# Designing a minibinder against arsenate reductase ArsC

The binder covers a patch of ArsC, an arsenate reductase from Gammaproteobacteria, made of a loop, the helix that follows it and a second segment from later in the chain. All structures and binding outcomes here come from computational prediction, not from measurement.

Target sequence: MKILFICTHNACRSILSEAIARQLGRGRIQVASAGSNPATQVHPLTLAYLRDRGYRTDGLHCKSIDALGSFGPQAVVTVCDQAAQEPCPVWLRTALKVHWGLPDPSRQAGSDQDRAECFARVIATIEQRIARLLEQPFETMDAEQLTCLLGDAGGQG

Starting binder: SESFREWLIRETKRKLIETIEDFKEYIRDYERFQKNPKNKNKETKRELKEDYKENVKRYKEAIKELIELLKLLA

Folding the sequences together gives this model.
Amino acid sequence: MKILFICTHNACRSILSEAIARQLGRGRIQVASAGSNPATQVHPLTLAYLRDRGYRTDGLHCKSIDALGSFGPQAVVTVCDQAAQEPCPVWLRTALKVHWGLPDPSRQAGSDQDRAECFARVIATIEQRIARLLEQPFETMDAEQLTCLLGDAGGQG
Amino acid sequence: SESFREWLIRETKRKLIETIEDFKEYIRDYERFQKNPKNKNKETKRELKEDYKENVKRYKEAIKELIELLKLLA
Repeated sequence: MKILFICTHNACRSILSEAIARQLGRGRIQVASAGSNPATQVHPLTLAYLRDRGYRTDGLHCKSIDALGSFGPQAVVTVCDQAAQEPCPVWLRTALKVHWGLPDPSRQAGSDQDRAECFARVIATIEQRIARLLEQPFETMDAEQLTCLLGDAGGQG
Repeated sequence: SESFREWLIRETKRKLIETIEDFKEYIRDYERFQKNPKNKNKETKRELKEDYKENVKRYKEAIKELIELLKLLA
């Protein structure tokens, strides 16, 4: 299954989602991420906490939705509320659309420990959502079944 | 009505301000991570330092390009 994760800046939440999904879903899930207003660089804590947890970070970078015109996702997953409210580009109209909202741990107020805990919770939520997808034979599902699966996987994290 | 040139100047200034603020936050968050004694994974800290060296160059280049574009549009 081809999944495109979208947030506004493509610097934290969509990058976390891409890295986790590509590693846990290896052989079954193909994944990319993009932003509607991409940042200059991926947030340093995004990379640090992925690496600490053994996720590979090669190839992760901020990019616009238009840079992925040849990817051809079956599903588009928005991970921030702002991105969920934005109009979908025409070439993505046929993709299944799901919202898997996440708090932005890179902007968590408080201590360094508060931010580290927020990253841990966000990462764990993403891991649980991907694990729920991997429990199902989604390769044999039709569009209606996939929409239900994607909604169920994101709604109970 | 705003001309395309006027619009491009406004959007370029906006992007320049955003890029400068993102760069400041990037440096701050990088330094806080590296200086925190609870972050003990040497390989993570080494890889992040390598990213930092390259990314500082990329921020400086992005800012320079935006400034040069504003000069051309003036």

On the target, the loop runs from Asn37 to His43. The helix presents Pro44, Leu45, Ala48 and Tyr49 as a largely nonpolar surface, followed by the charged Arg51 and Asp52. The second segment adds Asp112 and Arg115. The 74-residue binder lays two helices across this patch. Each candidate makes one replacement in the running best, initially the starting binder, and is compared with it.

## 1. Y30E

Y30E ranks far worse. Tyr30, on the binder's first helix, only grazes target Pro44, yet with glutamate there is no reliable model of the complex. A charge may be unwelcome beside proline, or the ring may support the binder's own fold.

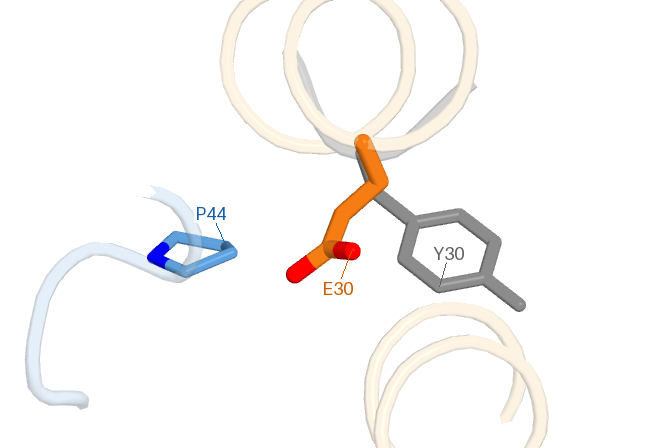
Y30E beside target Pro44, with the old side chain in gray, the new one in orange and the target in blue. Dashes in these pictures mark polar contacts in a single prediction; only those that persist from model to model count as bonds in the text.

## 2. R32F

R32F gives a much poorer predicted binder. Arg32, on the first helix, forms a salt bridge with target Asp112 while lying near the like-charged target Arg115. The phenylalanine variant cannot be placed with confidence, possibly because its ring offers the aspartate no polar partner.

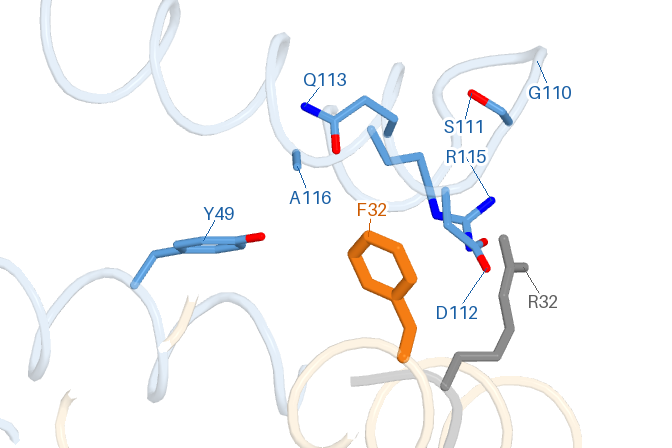
R32F with target Tyr49, Asp112, Arg115 and their neighbors.

## 3. D29W

D29W is predicted to destabilize the complex greatly. Asp29, on the first helix, rests against target His43, hydrogen-bonds to it and pairs with target Arg115. Tryptophan leaves the binding mode uncertain, probably because a bulky, neutral ring cannot stand in for a compact carboxylate.

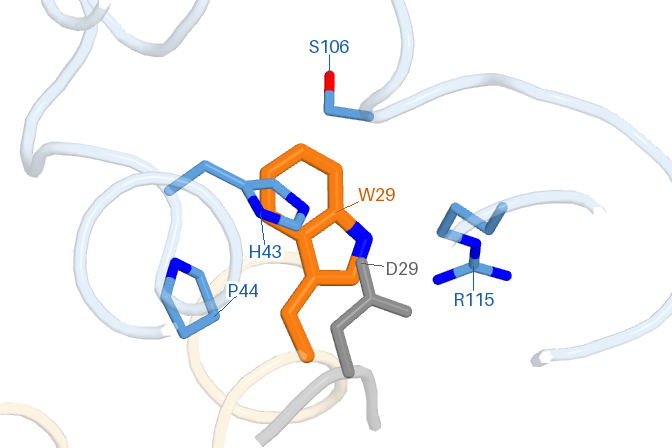
D29W overlaid on the earlier design's pose, with target His43, Pro44, Ser106 and Arg115.

## 4. Y26F

With Y26F, predicted binding is far weaker. Tyr26, on the first helix, lies against target Pro44, and removing only its hydroxyl leaves no dependable docked arrangement. The hydroxyl appears to matter, although the contacts do not show why.

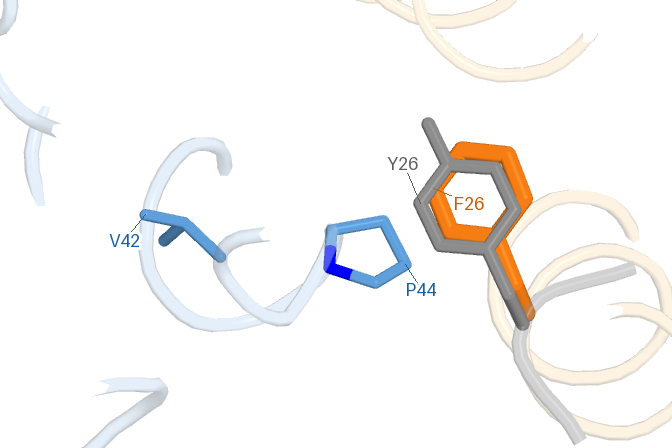
Y26F with target Val42 and Pro44.

## 5. Y59H

Y59H ranks worse. Tyr59, on the binder's second helix, sits against Thr40 and Gln41 of the target loop. Histidine keeps both partners, but its smaller, more polar ring may cover them less well.

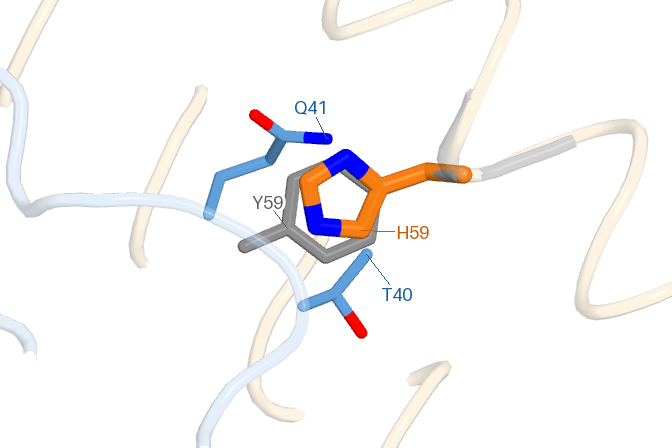
Y59H with target Thr40 and Gln41.

## 6. N41H

N41H makes a far poorer predicted binder. Asn41, in the loop between the binder's helices, hydrogen-bonds to target Asp52. With histidine the binder's placement becomes unreliable, perhaps because the ring fits this turn less well than the small amide.

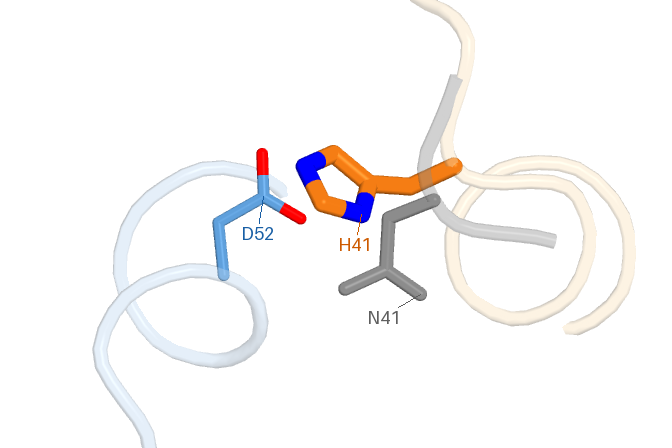
N41H with target Asp52.

## 7. Y59W

Predicted binding is much weaker with Y59W. Tryptophan meets target Thr40 and Gln41, as tyrosine does, so the contacts alone do not explain the loss. Since both a smaller and a larger ring fall short, tyrosine's shape or hydroxyl may suit this site.

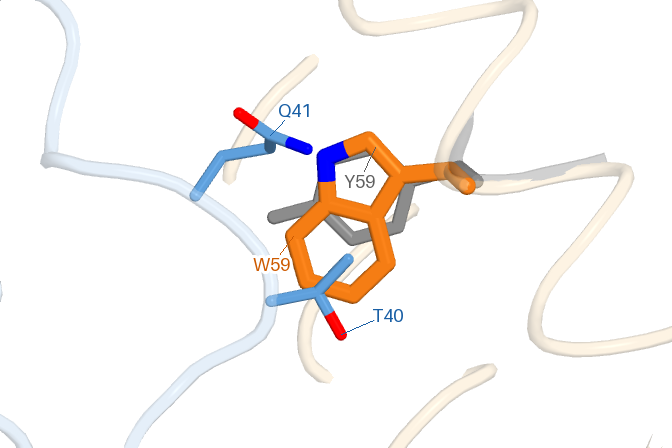
Y59W with target Thr40 and Gln41.

## 8. F33Y

F33Y is predicted to stabilize the complex and becomes the running best. Phe33, on the first helix, nestles against target Leu45, Ala48 and Tyr49. Tyrosine keeps all three and adds a hydrogen bond to target Asp52. The gain probably comes from reaching a polar partner at the rim of the nonpolar patch without giving up any packing.

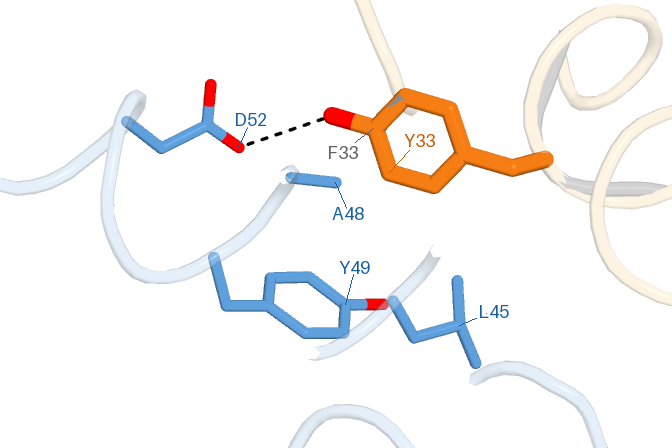
F33Y with target Leu45, Ala48, Tyr49 and Asp52.

## 9. R58G

R58G ranks better and is carried forward with F33Y. Arg58, on the second helix, leans on target Gln41, whereas glycine only brushes that residue and target Thr40. Meanwhile, binder Asn55 gains a backbone hydrogen bond with Gln41. Glycine usually costs a helix some stability, but removing the long side chain may let the target loop settle more favorably.

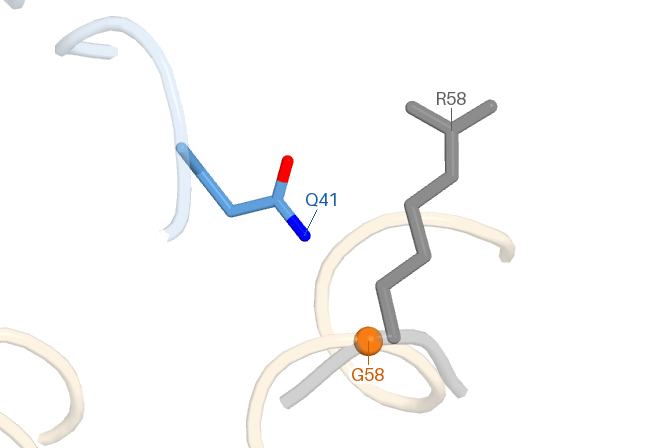
R58G with target Gln41.

## 10. Y33S

Y33S ranks far below the running best. Binder Tyr33 spans target Leu45, Ala48 and Tyr49 and bonds to Asp52, while the serine variant yields no trustworthy complex. Serine retains a hydroxyl but presumably lacks both the reach and the packing surface of the ring.

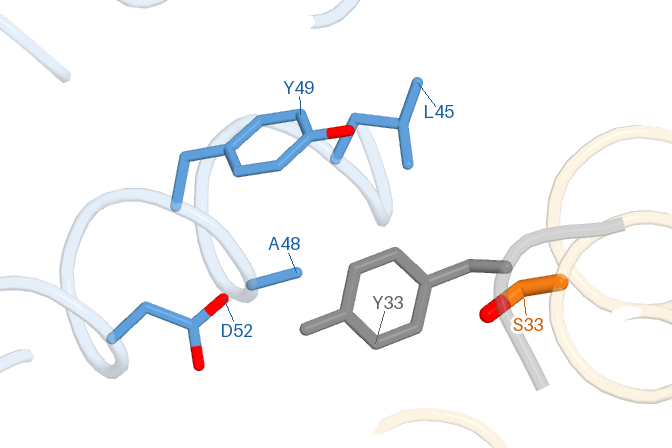
Y33S overlaid on the earlier design's pose, with target Leu45, Ala48, Tyr49 and Asp52.

## 11. N55A

N55A leaves predicted binding about the same and is not kept. On the second helix, alanine still touches target Gln41, but the backbone hydrogen bond seen with asparagine disappears. New packing of binder Tyr26 against target Gln41, and of binder Asp51 against target Leu47, may compensate.

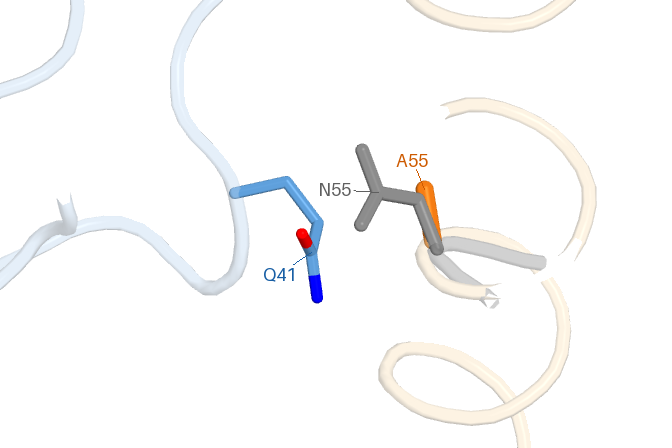
N55A with target Gln41.

## 12. E31H

E31H ranks about level with the running best, which stays as it is. Neither glutamate nor histidine at this first-helix position makes a lasting contact with ArsC, which probably explains why losing the charge matters little.

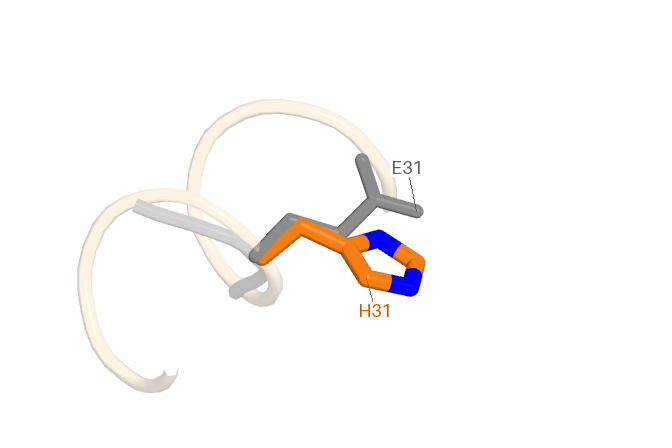
E31H, with no target residue close enough to draw.

## 13. A74S

A74S has little effect on predicted binding and is set aside. Ala74 is the binder's last residue, and neither it nor the more polar serine steadily engages the target.

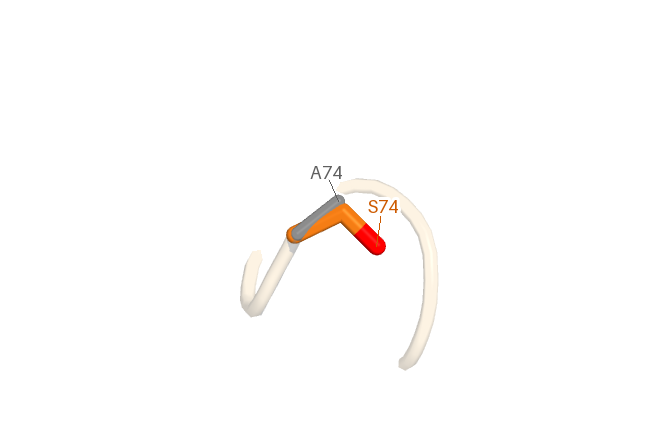
A74S, with no target residue near enough to show.

## 14. E50A

E50A gives a comparable predicted binder and is not carried forward. Glu50 lies on the second helix without a consistent target partner, and alanine has none either, so the carboxylate seems dispensable to the interface.

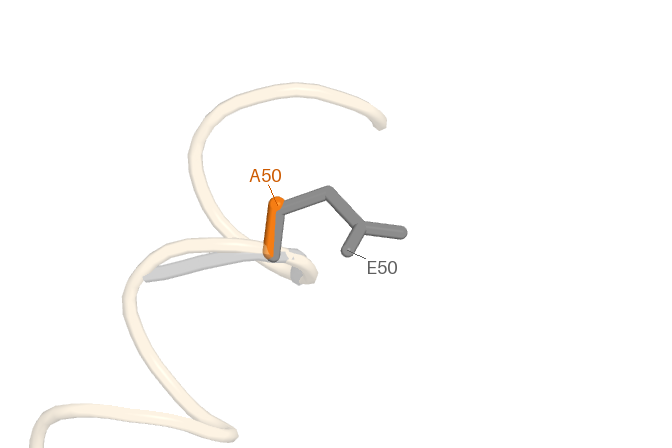
E50A, with no target residue within drawing range.

## 15. L48F

L48F is predicted to destabilize the complex severely. Leu48, on the binder's second helix, fits against target Pro44 and Ala48. With phenylalanine no convincing arrangement emerges. These small target residues probably bring the helices close together, leaving little room for a rigid ring.

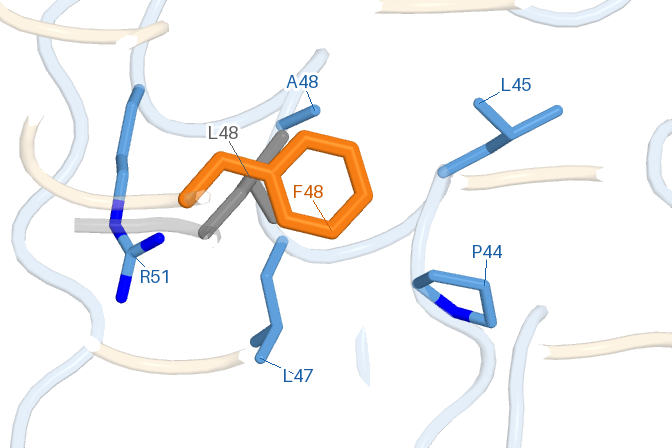
L48F with target Pro44, Leu45, Leu47, Ala48 and Arg51.

## 16. N55Q

N55Q is a poorer predicted binder. Glutamine keeps asparagine's packing and backbone hydrogen bond with target Gln41, but binder Glu18 loses its hydrogen bond to target Asn37. The extra methylene may shift the binder along the target loop.

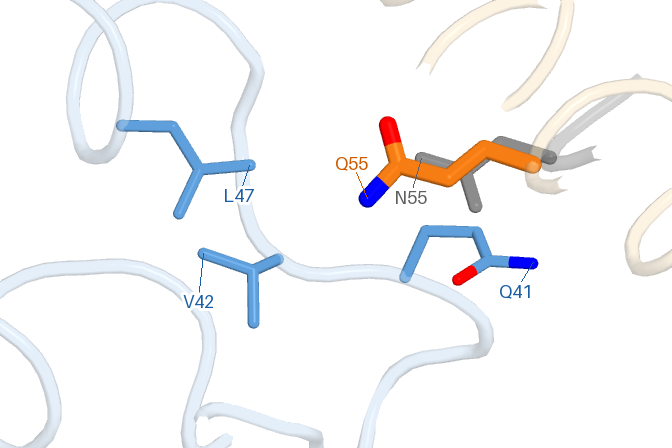
N55Q with target Gln41, Val42 and Leu47.

## 17. R32W

R32W ranks about the same, so arginine stays. The salt bridge to target Asp112 gives way to a hydrogen bond with it and packing against both Asp112 and target Leu45. Binder Asp29 also gains contact with Leu45 but comes near the like charge of Asp112. These changes may offset one another, and the indole NH could explain why tryptophan is tolerated where phenylalanine, tested in the starting binder, is not.

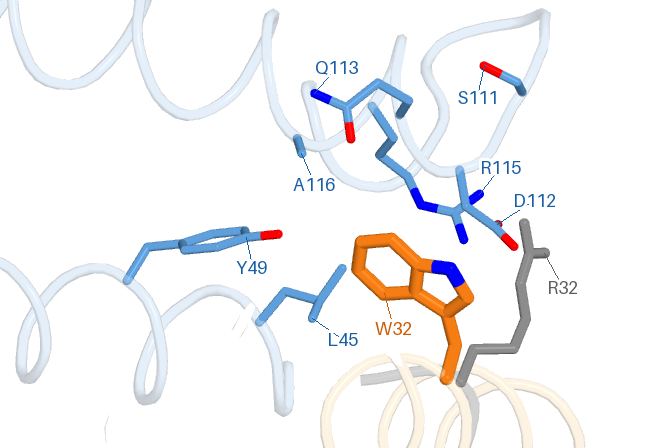
R32W with target Leu45, Tyr49, Asp112, Arg115 and their neighbors.

## 18. N41D

Predicted binding is weaker with N41D. In the running best, binder Asn41 makes only glancing contact with target Asp52. Aspartate puts a second negative charge beside it, so repulsion is the likely cause.

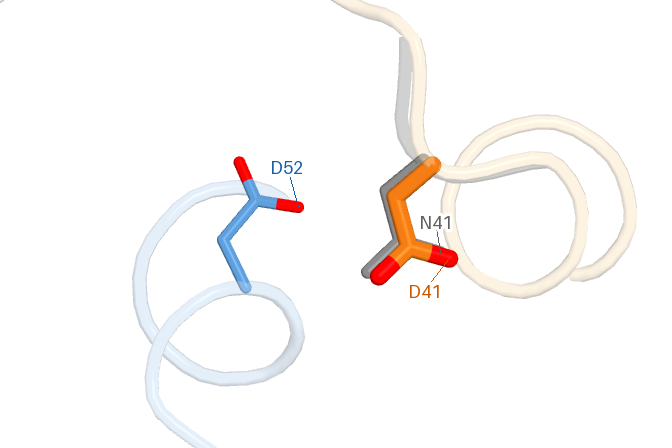
N41D with target Asp52.

## The final design

The best design overall carries F33Y and R58G. It ranks far better than the starting binder, and its interface is predicted with confidence.

Final sequence: SESFREWLIRETKRKLIETIEDFKEYIRDYERYQKNPKNKNKETKRELKEDYKENVKGYKEAIKELIELLKLLA

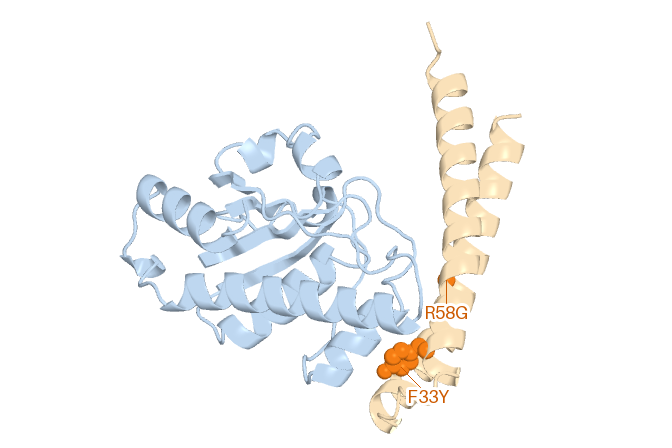
The final complex, with ArsC in pale blue, the binder in pale orange and the replacements F33Y and R58G as orange spheres.

## What ArsC wants from a binder

Over the target's nonpolar helix face, the predictions favor binder Tyr26 and Tyr30 against Pro44, and binder Leu48 against Pro44 and Ala48. At binder position 33 they favor tyrosine, which covers target Leu45, Ala48 and Tyr49 while bonding to Asp52.

Around this center, the favored design matches polar partners. Binder Asp29 meets target His43 and Arg115, and position 32 offers target Asp112 a hydrogen-bond donor, either arginine or tryptophan. Binder Glu47 and Asp51 pair with target Arg51, binder Thr44 with target Asp52, and binder Lys15 and Glu18 with target Asn37, although no candidate tests these positions. Beside target Thr40 and Gln41, the predictions prefer tyrosine at binder position 59, glycine over arginine at 58, and asparagine or alanine over glutamine at 55.

On the binder, the predictions disfavor tryptophan at 29, phenylalanine at 26, 32 or 48, glutamate at 30, serine at 33, histidine or aspartate at 41, and histidine or tryptophan at 59. The replacements tried at 31, 50 and 74, which lack steady target contacts, make little predicted difference.